# Side-chain substitutions in a minibinder for a deazaflavin-dependent oxidoreductase

The target is a deazaflavin-dependent oxidoreductase (nitroreductase family) from Micrococcales.

Target sequence: MTETDDEVVAAFRAGRTPPGMHADRLLLLTTTGRRSGDRHTSPLMRLPLPDADHVVASANASPRHPQWFRNLQVDPLVHVEVLGEEYDAVAQVLTHDEHDSAWDWILQFAPFFAEHQAGVDRTIPVVRLDRARPGEPAQGAR

Starting binder: MTLEEVEELYRFMLVQAEREYKQRRGPDGPGPDDPDEPPPTEADLEAELARIRARVERDVRRALQ

Backbone model:
Amino acid sequence: MTETDDEVVAAFRAGRTPPGMHADRLLLLTTTGRRSGDRHTSPLMRLPLPDADHVVASANASPRHPQWFRNLQVDPLVHVEVLGEEYDAVAQVLTHDEHDSAWDWILQFAPFFAEHQAGVDRTIPVVRLDRARPGEPAQGAR
Amino acid sequence: MTLEEVEELYRFMLVQAEREYKQRRGPDGPGPDDPDEPPPTEADLEAELARIRARVERDVRRALQ
Repeated sequence: MTETDDEVVAAFRAGRTPPGMHADRLLLLTTTGRRSGDRHTSPLMRLPLPDADHVVASANASPRHPQWFRNLQVDPLVHVEVLGEEYDAVAQVLTHDEHDSAWDWILQFAPFFAEHQAGVDRTIPVVRLDRARPGEPAQGAR
Repeated sequence: MTLEEVEELYRFMLVQAEREYKQRRGPDGPGPDDPDEPPPTEADLEAELARIRARVERDVRRALQ
């Protein structure tokens, strides 16, 4: 509950650009906690590939996957907030050729991810956020 | 990366580190019986923040070249 009071999340939801960020590069991803069922909102870098928004499970080049990624592996129905809109999505963890194609695009947009990948033994996952049906309620976070 | 881009990246990294720490200590984090992923300690968070600071320092030097 207290994580939703984070200044970045609160500013973004109030229609303000958090200081030091580009609003069109910010995405709020809400996942369902894999044990509790509680909602967890994470501010992430938005990767706006032509087909859908993507997010990268780098966790700051951590050797472990981030908790939001582990949550969506159990329940792929997530809620997305970006500048000017919000939508429910089905999270798709990319594999093989889809991963590599998206990764190539992502490195042109955000080259620092190459150093993140070089620093960890795990393959850093890329998650495509496939929009659910238009008009679905934002309440999918539960 | 420009200096502005470095600052933006590291703001994202700091927020994520704090949220990940809180989630990993909560009911959806590693369980007490998880031998492969023990719950994090405050020392683990401090180590993560130190790693982030080191990356910031490097990226700032590169942006100023």

All structures here are predictions, and every outcome is computed from their interfaces rather than measured.

## V15L

The binder's V15, in the first helix, rests against target P43. With leucine there, the predicted effect is positive, and this candidate becomes the reference. L15 keeps P43 and also reaches target D5, V8 and M21, probably because its extra length fills a largely nonpolar space.

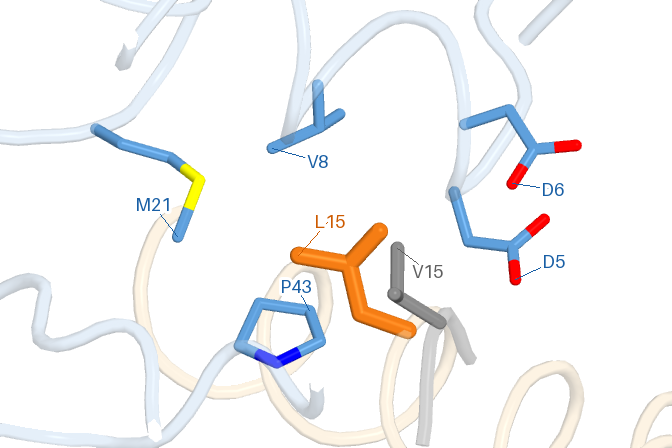
V15L near D5, V8, M21 and P43, with the old side chain gray, the new one orange and target residues blue. These views use one predicted model apiece and draw its polar contacts as dashes; the description keeps to bonds found in a majority of the models.

## R11L and D34F

Binder R11 hydrogen-bonds to the target's P19 backbone and lies along G20 and M21, while D34, in the loop, forms salt bridges with target R34 and R35. The candidate comes out far behind in the prediction. It has no reliable pose, and either loss of charge could be responsible.

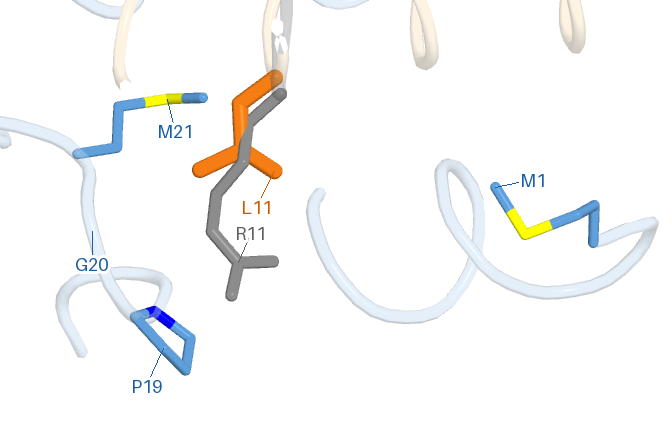
R11L beside target P19, G20 and M21.

## L15F

Phenylalanine replaces the leucine that touches target D5, V8, M21 and P43. The result is a poorer predicted binder. F15 meets V8 and P19 but loses the rest, suggesting that a rigid ring fits this space less well.

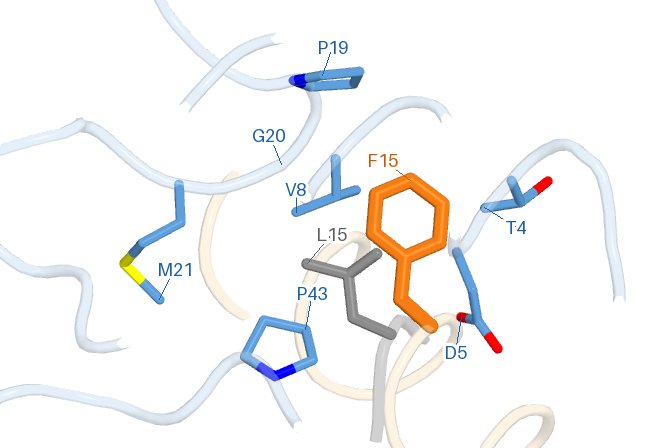
L15F with target V8, P19, M21 and P43.

## D59Y

D59, in the binder's second helix, has no consistent contact with the target. Tyrosine is predicted to stabilize the complex and joins the reference. Y59 leans on target E115 and hydrogen-bonds to it, plausibly a better neighbor for glutamate than another acid.

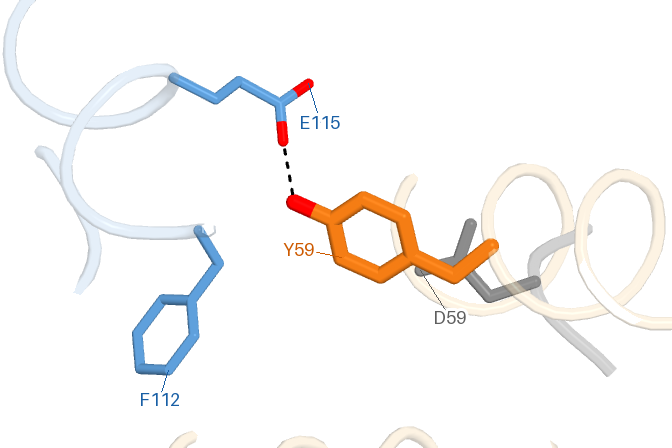
D59Y near target F112 and E115.

## E8R

Binder E8 touches target M21, hydrogen-bonds to H22 and forms a salt bridge with R25. Reversing its charge is far inferior by the score. R8 touches only G20, likely because it cannot accept those hydrogen bonds and would repel R25.

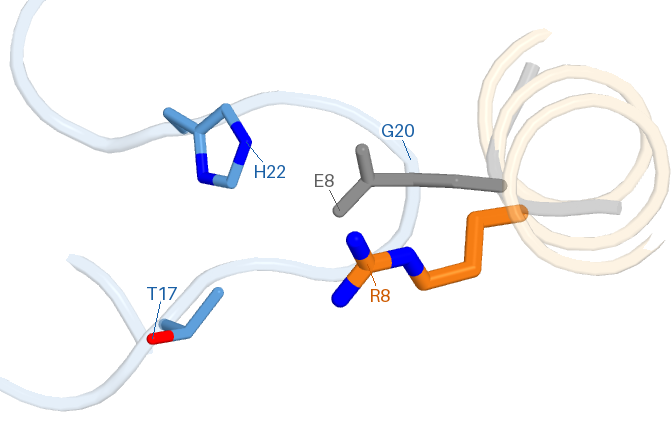
E8R near target G20 and H22, with the old binder laid onto the new pose.

## R11I

This candidate changes only R11, which lies along target P19, G20 and M21. The predicted effect is negative. Isoleucine still touches G20 and M21 but cannot hydrogen-bond to the P19 backbone, so the arginine's polar tip appears to matter.

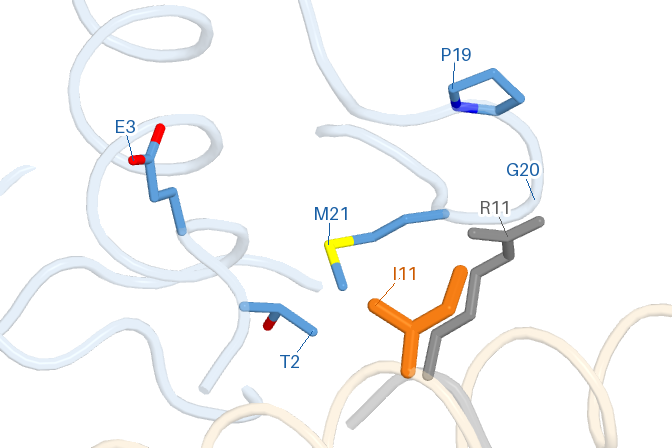
R11I alongside target P19, G20 and M21.

## L14M

Binder L14 sits against target T2. Methionine comes out behind in the prediction. It makes no lasting contact, and binder Q16 also loses target A59 and N60. Leucine's branched shape may suit the spot better.

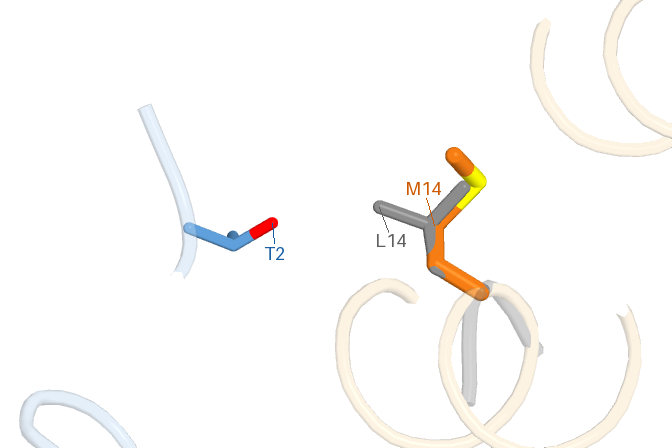
L14M next to target T2.

## E20D and D34N

Binder E20 touches target P66 and Q67 and hydrogen-bonds to the Q67 backbone; D34 pairs with target R34 and R35. Together, the substitutions are predicted to destabilize the complex. The shorter D20 keeps P66 and the hydrogen bond but no longer nestles against Q67, and neutral N34 loses the salt bridges. Either could explain the decline.

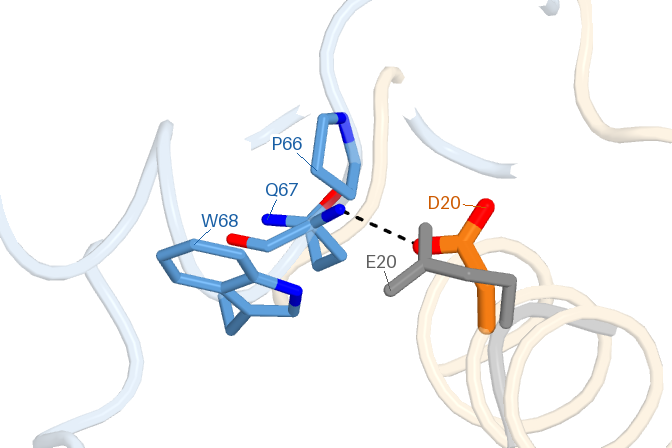
E20D by target P66, Q67 and W68.

## I52V and R55M

In the binder's second helix, I52 grazes target N60 and R55 forms a salt bridge with target E115. This candidate is superior by the score, so both substitutions carry forward.

V52 still only brushes N60, while M55 settles against target H116. Binder Y59 moves its hydrogen bond from E115 to H116, and binder R51 gains one to the N60 backbone. These contacts may outweigh the lost salt bridge, though neither substitution is tested alone.

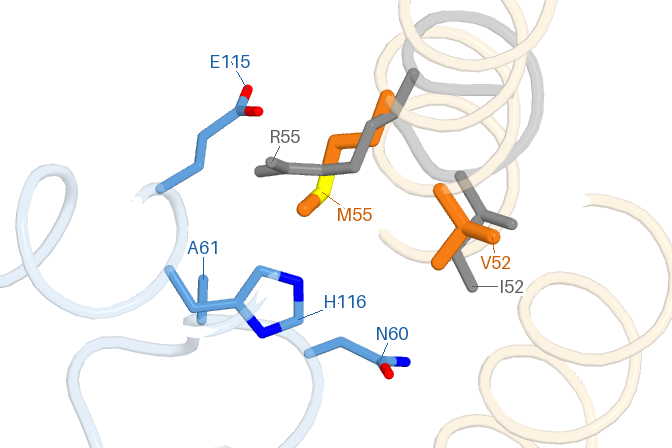
R55M and I52V with target N60, E115 and H116.

## Q23R

Binder Q23 touches target H40 and Q67 and hydrogen-bonds to S42. Arginine makes a much poorer predicted binder. It keeps those contacts and adds a salt bridge to target E3 and a hydrogen bond to the T41 backbone. However, binder E8 loses target R25 and binder F12 loses M45, so the local gain may come at the expense of the helix's overall fit.

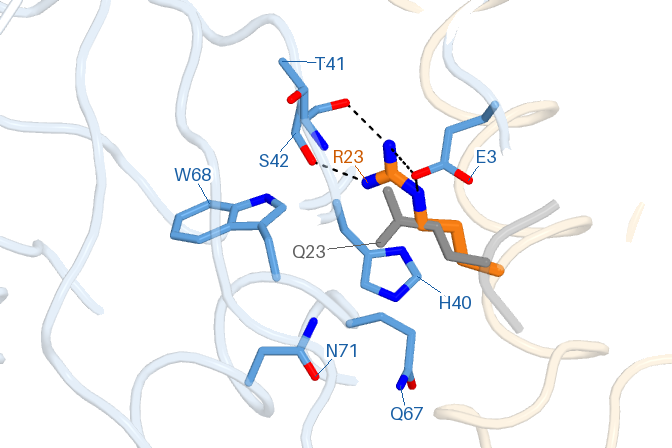
Q23R among target E3, H40, T41, S42 and Q67.

## M1Y and E7R

Binder M1 lies against target F112, and binder E7 just skims G20. The predicted effect of the pair is strongly negative. Y1 only brushes target P111 and E115, and R7 finds no steady partner. Losing F112 may contribute, but the local contacts hardly explain so large a drop.

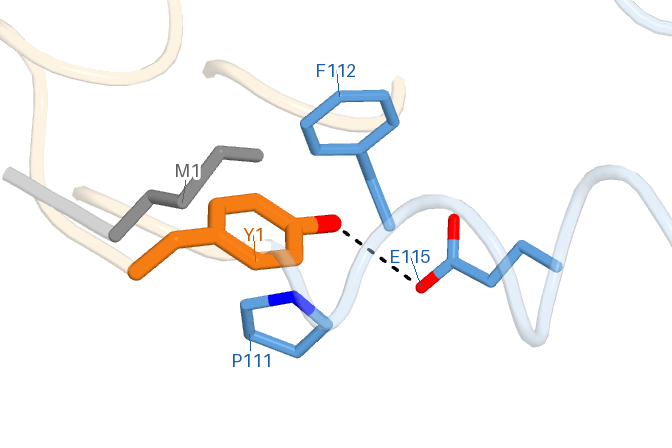
M1Y near target P111, F112 and E115.

## L14Q and Y59R

Binder L14 contacts target T2, while Y59 touches F112 and hydrogen-bonds to H116. The candidate falls far behind in the prediction. Q14 scarcely reaches T2, and R59 keeps F112 but trades the H116 bond for a salt bridge with E115. The new charge pair evidently does not offset the combined losses.

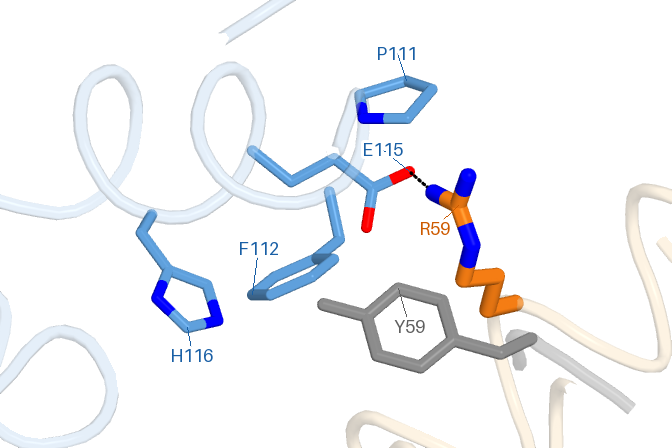
Y59R with target F112, E115 and H116.

## L15R

Arginine takes the place of binder L15 among target D5, V8, M21 and P43. This is predicted to destabilize the complex severely. R15 abandons all of them for a salt bridge with target E7, and binder E8 loses M21. The largely nonpolar site probably accommodates a charge poorly.

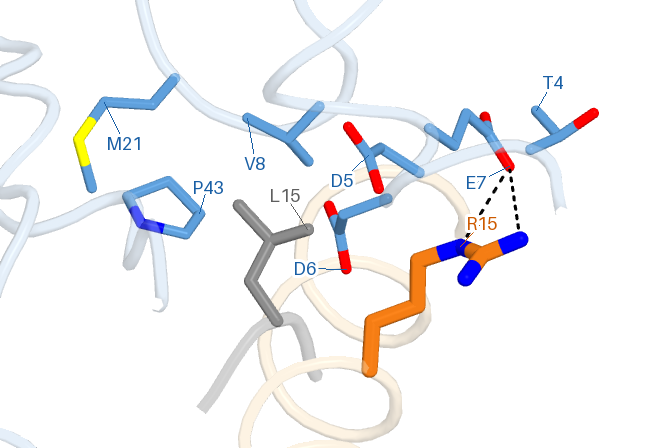
L15R near target E7, V8, M21 and P43.

## F12Y and R62F

Binder F12 nestles among target M21, R25, L26, L44 and M45, and binder R62 pairs with E115. The candidate is inferior by the score. Y12 keeps most of its neighbors and adds a hydrogen bond to the M45 backbone, while F62 loses touch with the target. The cost could lie in the missing salt bridge or in placing a hydroxyl in a greasy pocket.

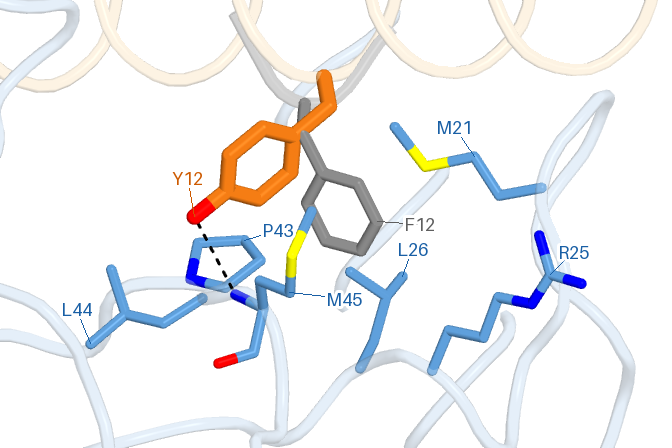
F12Y among target M21, L26, L44 and M45.

## Q16M and R51L

Binder Q16 touches target A59 and N60, and R51 hydrogen-bonds to the N60 backbone. Replacing both yields a far poorer predicted binder. M16 shifts to target P43 and L51 makes no consistent contact, suggesting that the N60 loop prefers polar partners.

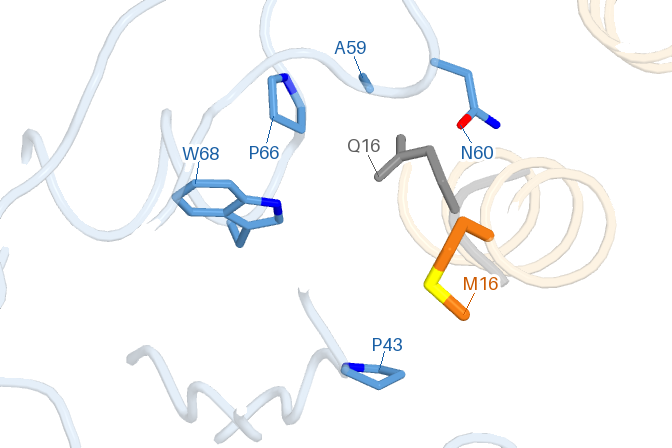
Q16M with target P43, A59 and N60.

## E20Y

Tyrosine replaces binder E20, which touches target P66 and hydrogen-bonds to the Q67 backbone. The prediction puts this candidate far behind. Y20 contacts target A59, P66 and W68 and hydrogen-bonds to W68, but loses Q67. Binder Q16 also loses A59, so the ring may be crowding out its neighbor.

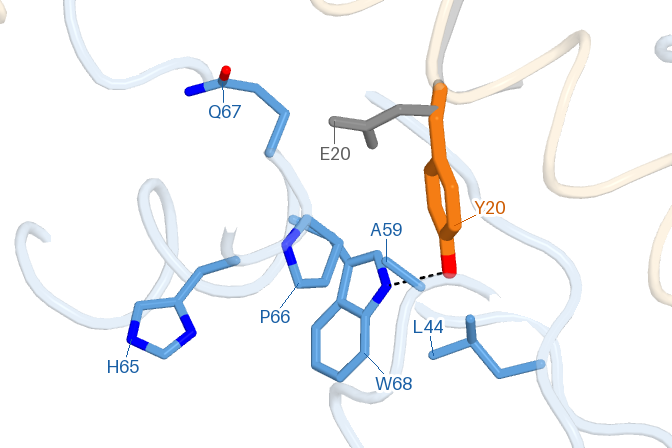
E20Y near target A59, P66, Q67 and W68.

## A17K and E18Q

Binder A17 lightly touches target N60. Binder E18 hydrogen-bonds to the target's D5 backbone, despite sitting near that residue's like charge. The predicted effect is sharply negative. No dependable pose emerges, so contacts cannot show which substitution is responsible.

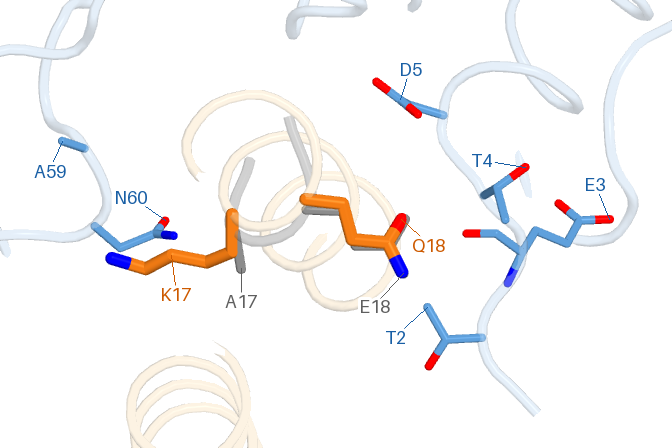
E18Q and A17K with target D5, A59 and N60.

## The final design

The best design carries V15L, I52V, R55M and D59Y. It is a far better predicted binder than the start, with a confidently modelled interface.

Final binder: MTLEEVEELYRFMLLQAEREYKQRRGPDGPGPDDPDEPPPTEADLEAELARVRAMVERYVRRALQ

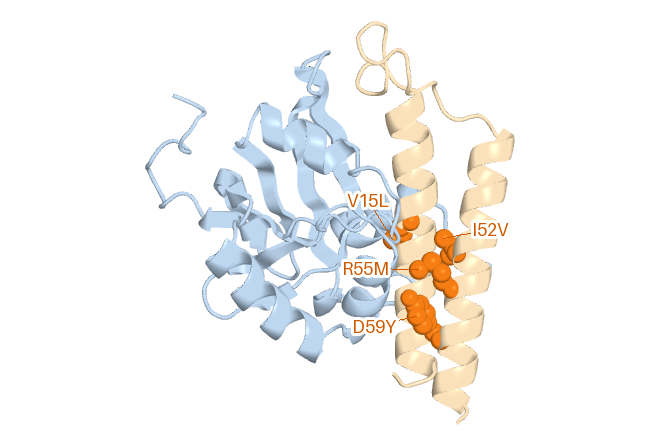
The final complex, with the target pale blue, the binder pale orange and side chains that differ from the start as orange spheres.

## What this target wants

The predictions favor a first helix with a nonpolar center: F12 against target M21, L26, L44 and M45, and leucine at 15, ahead of valine, phenylalanine or arginine. Leucine also suits position 14, beside target T2. Around that center they favor specific polar side chains: acidic E8 for target H22 and R25, R11 for the P19 backbone, E20 for Q67, and Q23 for S42.

On the second helix, they favor tyrosine at 59 near target F112 and H116, along with the V52 and M55 pairing. The modelled interface also keeps binder Q16 and R51 at target N60, R62 at E115, and D34 at R34 and R35, though these are changed only in pairs. The binder's D28 hydrogen-bonds to the target's R34–S36 loop but is never varied.

The predictions argue against reversing the charge at 8, putting a charge at 15, or enlarging 20 or 23. A new salt bridge or hydrogen bond often fails to help when established contacts disappear with it.